The starting design was a 65-residue minibinder against an antibiotic biosynthesis monooxygenase from Bacillaceae.

Target sequence: MIRVVCKAKLKPGVNIEEYLEIAREVVLETRKEKGCIMYTLHEDINDPSILTTLEEWEDEESINQHNKSKHILRMVPELRKLRESTEINLYKEVK

Starting design: SLSREEIFEIMREIVEQLFDEENAELLLEVLEELAESEDESDQDWFYEIYESLLQNGGGFFAFFH

Computed backbone of the complex, before any changes:
Amino acid sequence: MIRVVCKAKLKPGVNIEEYLEIAREVVLETRKEKGCIMYTLHEDINDPSILTTLEEWEDEESINQHNKSKHILRMVPELRKLRESTEINLYKEVK
Amino acid sequence: SLSREEIFEIMREIVEQLFDEENAELLLEVLEELAESEDESDQDWFYEIYESLLQNGGGFFAFFH
């Protein structure tokens, strides 16, 4: 199991609901993917312009298929146009 | 050192081998826009995709989020 944290900071003045409309569709389609265990969208409790997905995937191959999928290739570029920065970190549990 | 245009052509060859025709066209359109962009965030993303394509034997994970 691999856990992913994708932290996005939106550009100043961006309409957050415009971002959320696209991001919610990404969440719905991503949850249908084979190997997707969890995919949830969150806002930072101190800064509503910081939007983060918390994700769990079966393996690296599941993440590779996600990144090559049609819904990601169509929608993530639109999300990125609204972001000032994106930080992606991958984790595995340490017992 | 390679120009962004030279890097884009390298990525085109890799993408055309790894993706079906429709998805390759979608991704190449995005990469071409990033290669031409003056936005620092777009340029950073362009190079992140390039490194991912090279390092993972053409595998493409974690950097198209």

The binder's second helix lay along the target's Lys70, Leu73, Arg74 and Pro77, while Trp45 from its third helix rested on target Val76, Pro77 and Arg80. Its tail reached toward the target's strands, ending with His65 against target Cys6, Glu55 and Ile88. All structures and outcomes here were computed, not measured.

## Variant 1: Position 64

The first mutation was Phe64 to Met, at a tail position touching target Asn67, Ile72, Leu73, Val76 and Pro77. The predicted verdict was an improved binder, and it became the working design.

Methionine kept those contacts. The backbones of binder Phe63 and Met64 gained hydrogen bonds to target Asn67, while binder His65 lost its own. A flexible side chain may have let the tail settle more comfortably.

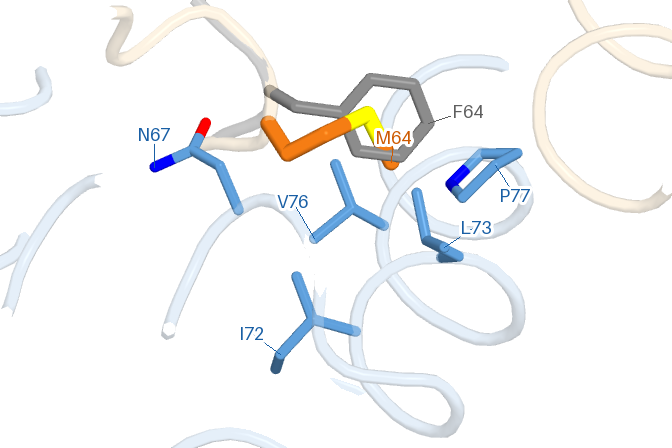
Phe64 to Met, with the old side chain gray, the new one orange, and target Asn67, Ile72, Leu73, Val76 and Pro77 blue. The close-ups each come from a single predicted structure, whose polar contacts are dashed; the text counts only contacts that most of the models share.

## Variant 2: Positions 19, 41, 60

Next came Phe19 to Leu, Ser41 to Thr and Phe60 to Pro. Phe19 had touched target Lys68 and Leu73, Ser41 had grazed target Arg83 and Glu84, and Phe60 had covered target Glu60, Ile63 and Leu90. The predicted call was sharply reduced binding.

Leu19 lost target Leu73, Pro60 left its patch, and the tail's backbone bonds to target Asn64 disappeared. Proline's rigidity plausibly distorted the tail, though it was not tested alone.

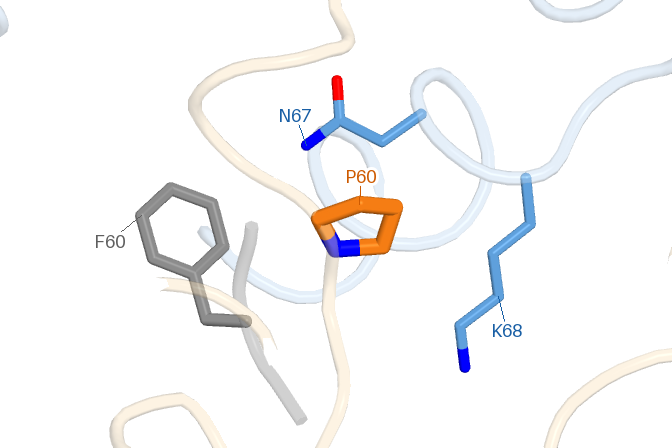
Phe60 to Pro near target Asn67 and Lys68, with the old binder laid onto the new pose.

## Variant 3: Positions 41, 42, 60

This variant combined Ser41 to Ala, Asp42 to Gln and Phe60 to Leu. Only Phe60 had made firm contact, with target Glu60, Ile63 and Leu90. Modelled affinity moved upward, and all three mutations were carried forward.

Leu60 held the same patch, Ala41 settled against target Glu84, and Gln42 brushed target Lys81, which gained a salt bridge with binder Glu33. The third helix may have fitted more closely, but no single mutation could be credited.

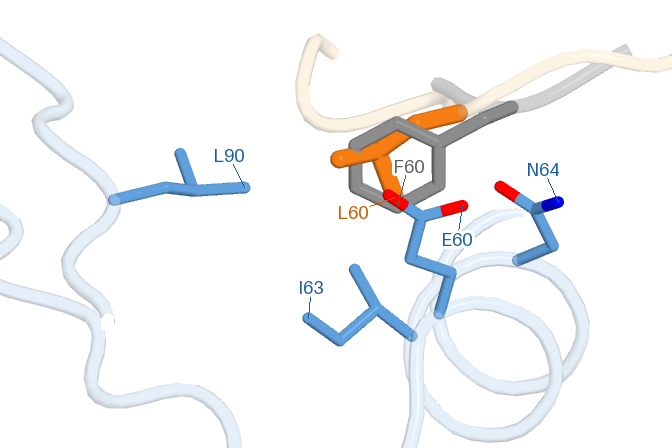
Phe60 to Leu beside target Glu60, Ile63, Asn64 and Leu90.

## Variant 4: Positions 23, 26, 48

The mutations were Asn23 to Gln, Leu26 to Ile and Glu48 to Asp. Asn23 had hydrogen-bonded to the target's Lys68 backbone, Leu26 had touched target Lys70, Leu73 and Arg74, and Glu48 had skimmed target Arg80 and Ile88. By prediction, this variant plausibly bound better, and it became the working design.

Gln23 kept the bond and added packing against target Lys68, perhaps through its longer reach. Ile26 kept its neighbours, Asp48 made no steady contact, and binder Glu22 gained a salt bridge to target Arg74. Any of the mutations could have contributed.

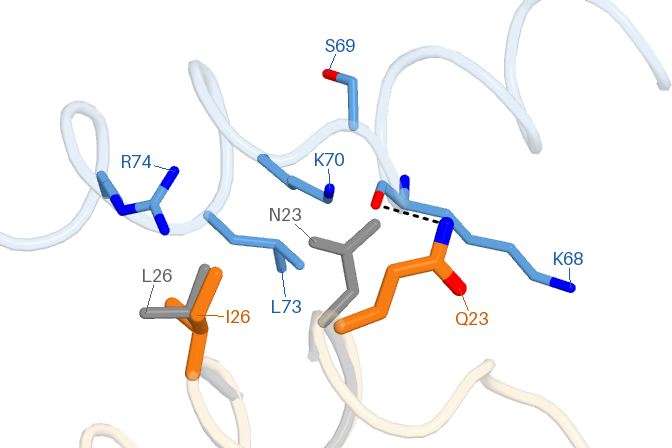
Leu26 to Ile and Asn23 to Gln along target Lys68, Lys70, Leu73 and Arg74.

## Variant 5: Positions 45, 48, 63

Trp45 to Phe came with Asp48 to Glu and Phe63 to Val. Trp45 had covered target Val76, Pro77 and Arg80, Asp48 had been free, and Phe63 had bonded through its backbone to target Asn67 and Arg80. I'd call the set neutral for predicted binding, and it was not kept.

Phe45 touched only target Arg80, but Glu48 formed a salt bridge with that arginine, possibly offsetting the lost packing. Val63 preserved the backbone bonds.

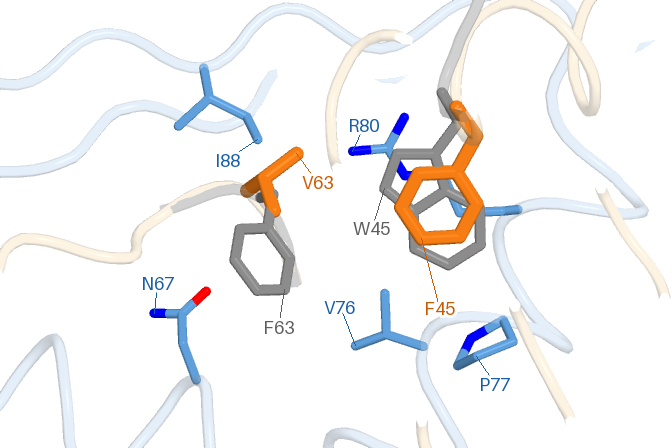
Trp45 to Phe and Phe63 to Val with target Asn67, Val76, Pro77, Arg80 and Ile88.

## Variant 6: Positions 45, 61, 62

Trp45 to Phe returned, alongside Phe61 to Lys and Ala62 to Tyr. Phe61 had leaned on target Asn67 and Lys68, with backbone bonds to target Asn64 and Asn67, while Ala62 had made only glancing contacts. The computed effect on binding was detrimental.

Lys61 had no steady partner, Tyr62 only grazed target Ile88, and binder Phe63 lost its bond to target Asn67. Since Phe45 had appeared in a neutral variant, the tail mutations seemed the likelier cause.

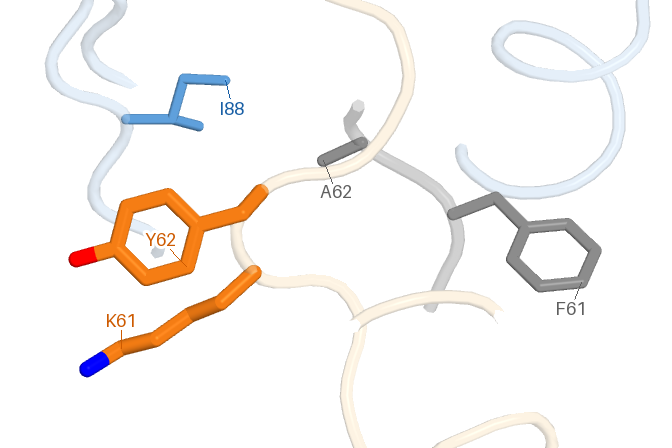
Phe61 to Lys and Ala62 to Tyr near target Ile88, with the old binder laid onto the new pose.

## Variant 7: Positions 22, 27, 39

This variant carried Glu22 to Pro, Leu27 to Ser and Asp39 to Ser. Glu22 had formed salt bridges with target Lys70 and Arg74, Leu27 had touched target Leu73, and Asp39 had paired with target Lys11. The predicted verdict was a severely impaired binder.

No reliable placement emerged, so new contacts could not be read. Removing charges, shrinking a hydrophobic residue and putting proline in a helix could each have mattered.

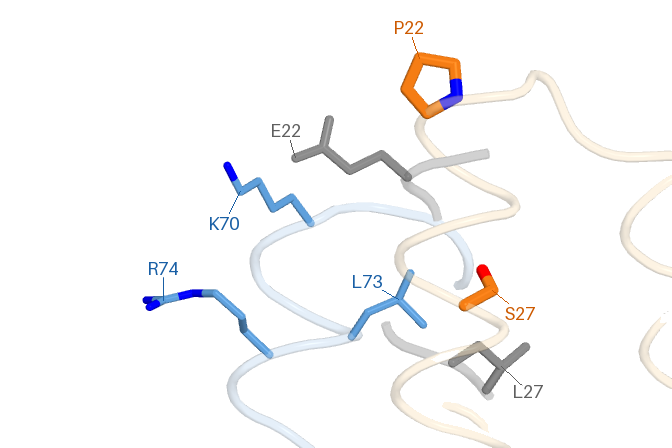
Glu22 to Pro and Leu27 to Ser with target Lys70, Leu73 and Arg74.

## Variant 8: Position 26

Ile26 to Ser, made alone, replaced a side chain lying across target Lys70, Leu73 and Arg74. The prediction called for reduced binding.

Serine reached only target Leu73, and binder Glu22 lost its salt bridge to target Arg74. Lysine and arginine have long hydrocarbon stems, and a small polar residue probably could not support them as isoleucine had.

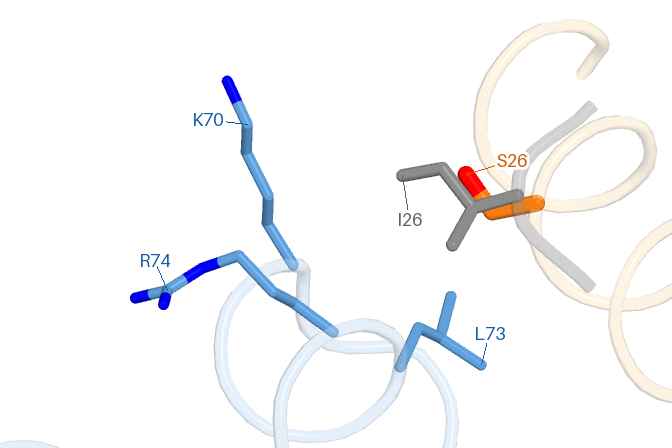
Ile26 to Ser facing target Lys70, Leu73 and Arg74.

## Variant 9: Positions 18, 26, 61

Leu18 to Gln joined Ile26 to Val and Phe61 to His. Leu18 had bonded through its backbone to target Lys68, Ile26 had spanned target Lys70, Leu73 and Arg74, and Phe61 had engaged target Asn64, Asn67 and Lys68. Expected affinity moved steeply downward.

Gln18 kept its bond, but Val26 lost target Lys70 and His61 held no steady contact. Loosening both the helix and the tail may explain the large drop.

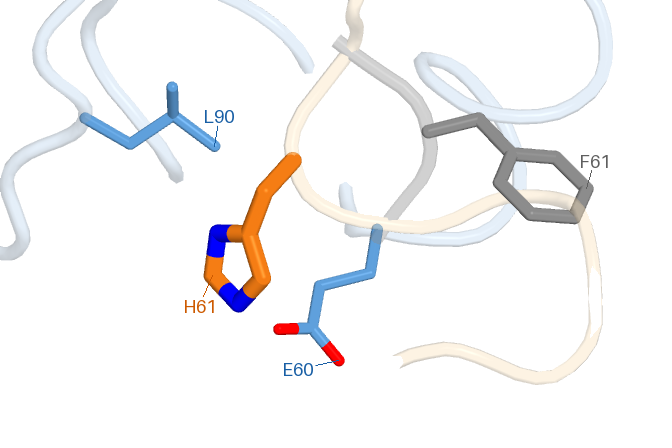
Phe61 to His near target Glu60 and Leu90, with the old binder laid onto the new pose.

## Variant 10: Positions 18, 30, 62

Here the mutations were Leu18 to Lys, Val30 to Phe and Ala62 to Asn. Leu18 had bonded to target Lys68, Val30 had sat on target Pro77, and Ala62 had brushed target Asn67, Ile88 and Leu90. With these in place, the modelled binder plausibly bound worse.

Phe30 and Asn62 found no new partners, and Lys18 lost the backbone bond. A positive charge may have been unwelcome near the target's lysines.

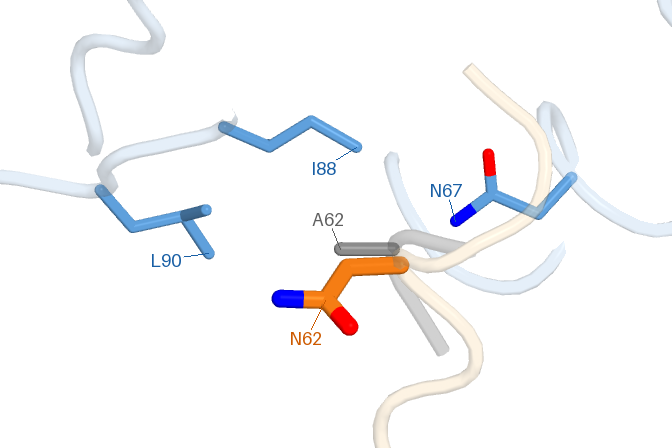
Ala62 to Asn among target Asn67, Ile88 and Leu90.

## Variant 11: Positions 26, 33, 61

Ile26 to Trp and Glu33 to Trp accompanied Phe61 to Lys. Ile26 had lain on target Lys70, Leu73 and Arg74, Glu33 had just reached target Lys81, and Phe61 had bonded to target Asn64 and Asn67. I'd call this a loser for predicted binding.

Trp26 kept its neighbours and Trp33 met target Pro77 and Lys81. However, Lys61 traded its bonds for contact with target Leu90, and binder Glu22 lost target Lys70. Those losses apparently outweighed the new packing.

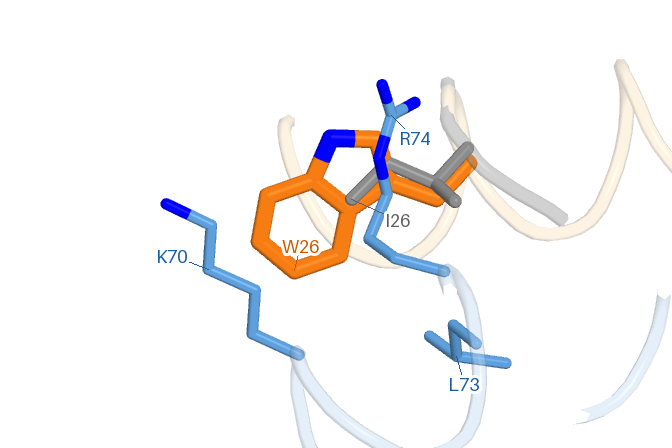
Ile26 to Trp against target Lys70, Leu73 and Arg74.

## Variant 12: Positions 22, 41, 64

This set was Glu22 to Asp, Ala41 to Ser and Met64 to Ala. Glu22 had paired with target Lys70 and Arg74, Ala41 had touched target Glu84, and Met64 had nestled among target Asn67, Ile72, Leu73 and Val76. The computed effect on binding was strongly detrimental.

Ala64 retained only target Asn67, and Asp22 only target Lys70. Ser41 gained a bond to the target's Arg83 backbone, but shortening the other two side chains probably cost more.

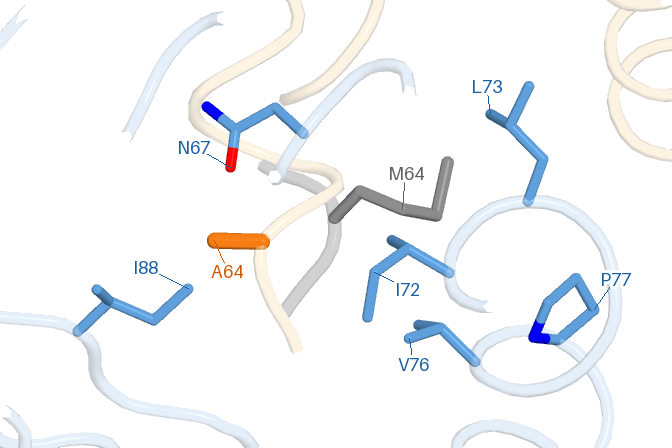
Met64 to Ala with target Asn67, Ile72, Leu73, Val76, Pro77 and Ile88.

## Variant 13: Positions 18, 26, 61

Leu18 to Asp, Ile26 to Val and Phe61 to Glu revisited residues that had contacted the target's helical stretch from Asn64 to Arg74. The predicted call was greatly reduced binding.

Asp18 kept its backbone bond, and Val26 again missed target Lys70. Glu61 still bonded to target Asn67 but lost target Asn64 and the ring's packing. As in variant 9, binder Glu22 lost its bridge to target Arg74, hinting that valine was too small to support it.

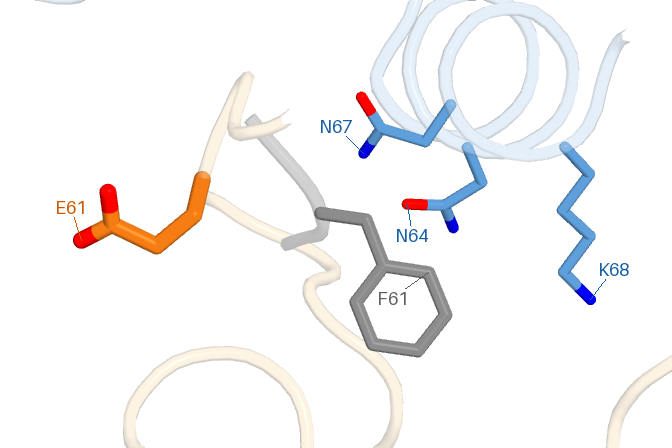
Phe61 to Glu beside target Asn64, Asn67 and Lys68.

## Variant 14: Positions 30, 39, 64

Val30 to Tyr and Asp39 to Glu came with the reversal Met64 to Phe. The old residues had met, respectively, the target's Pro77, Lys11 and the patch around Ile72. Modelled affinity fell a long way.

All three positions held those contacts, but Phe64 lacked methionine's backbone bond to target Asn67, and binder Phe61 lost its bond to target Asn64. That agreed with variant 1, although the contacts did not fully explain so large a drop.

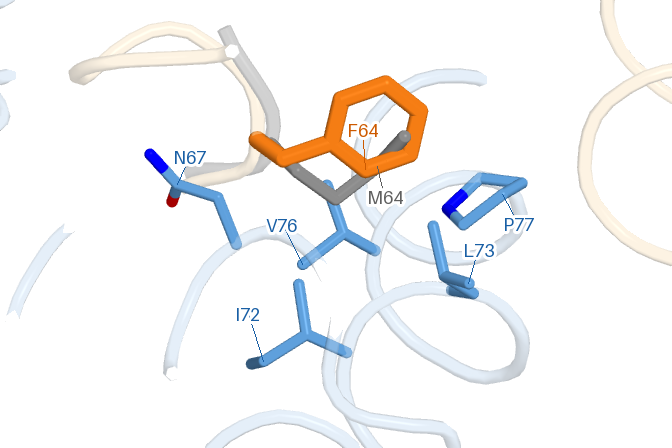
Met64 to Phe among target Asn67, Ile72, Leu73, Val76 and Pro77.

## Variant 15: Positions 42, 61, 63

The mutations were Gln42 to Asn, Phe61 to Tyr and Phe63 to Met. Gln42 had grazed target Lys81, Phe61 had rested on target Asn67 and Lys68, and Phe63 had bonded to target Asn67 and Arg80. By prediction, the result plausibly bound worse.

Tyr61 kept its backbone bonds but shifted onto target Glu60 and Leu90. Met63 lost target Arg80, Asn42 had no steady partner, and binder Asp39 lost its salt bridge. A rearranged tail may have disturbed the wider fit.

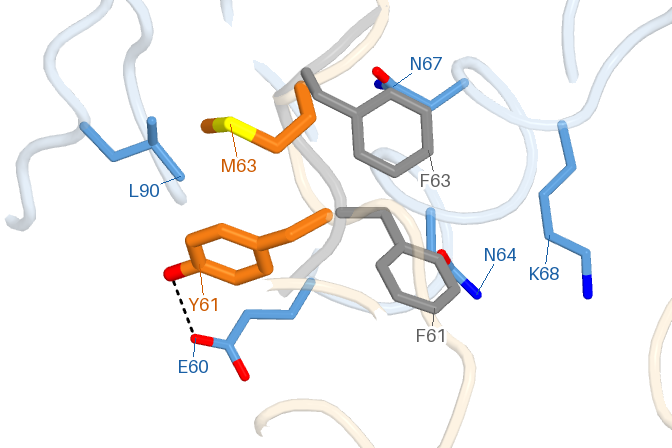
Phe61 to Tyr and Phe63 to Met with target Glu60, Asn64, Asn67, Lys68 and Leu90.

## Variant 16: Positions 45, 60, 61

Trp45 to Ser was combined with Leu60 to Asn and Phe61 to Ile. Trp45 had covered target Val76, Pro77 and Arg80, Leu60 had touched target Glu60, Ile63 and Leu90, and Phe61 had engaged target Asn64, Asn67 and Lys68. I'd call it a heavy loser for predicted binding.

Ser45 and Asn60 hydrogen-bonded to target Arg80 and Asn67 respectively, while Ile61 scarcely reached the target. The new bonds seemed a poor exchange for so much hydrophobic packing.

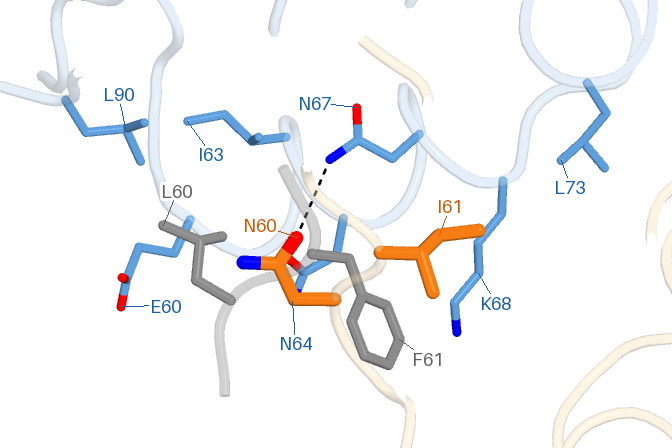
Phe61 to Ile and Leu60 to Asn near target Glu60, Ile63, Asn64, Asn67, Lys68 and Leu90.

## What this target wants

The best design was variant 4, predicted to bind far better than the start, with a confidently modelled interface. It carried Asn23 to Gln, Leu26 to Ile, Ser41 to Ala, Asp42 to Gln, Glu48 to Asp, Phe60 to Leu and Phe64 to Met.

Final design: SLSREEIFEIMREIVEQLFDEEQAEILLEVLEELAESEDEAQQDWFYDIYESLLQNGGGLFAFMH

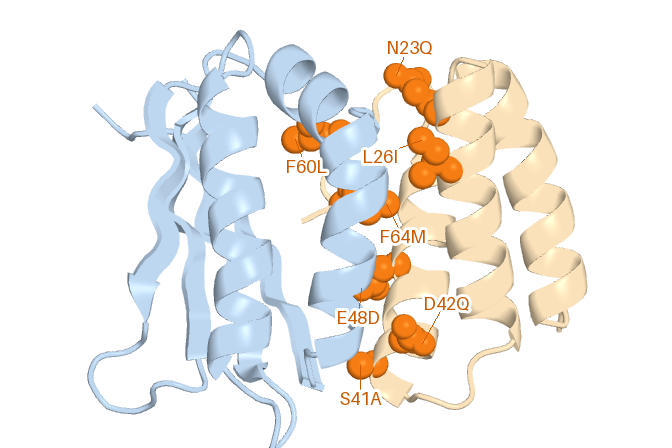
The final complex, with the target pale blue, the binder pale orange and side chains that differ from the start as orange spheres.

The predictions favored hydrophobic cover over the target's Ile72, Leu73, Val76 and Pro77, supplied by binder Ile26, Leu27, Val30, Trp45 and Met64. The cleanest evidence came from single mutations: methionine beat phenylalanine at 64, and isoleucine beat serine at 26.

Around that core, they favored polar residues with enough reach: binder Glu22 for target Lys70 and Arg74, binder Gln23 for target Lys68, and binder Asp39 for target Lys11. In the binder's tail, they favored hydrophobic Leu60 and Phe61, with backbone hydrogen bonds to target Asn64, Asn67 and Arg80. Binder His65 reached the target's strands but was never varied.

The predictions argued against shrinking binder positions 26 and 64, introducing proline at 22 or 60, and trading hydrophobic packing for small polar side chains. Every variant that replaced binder Phe61 also fared worse, even with tyrosine. Most of these warnings came from combined mutations, so each residue's share remained uncertain.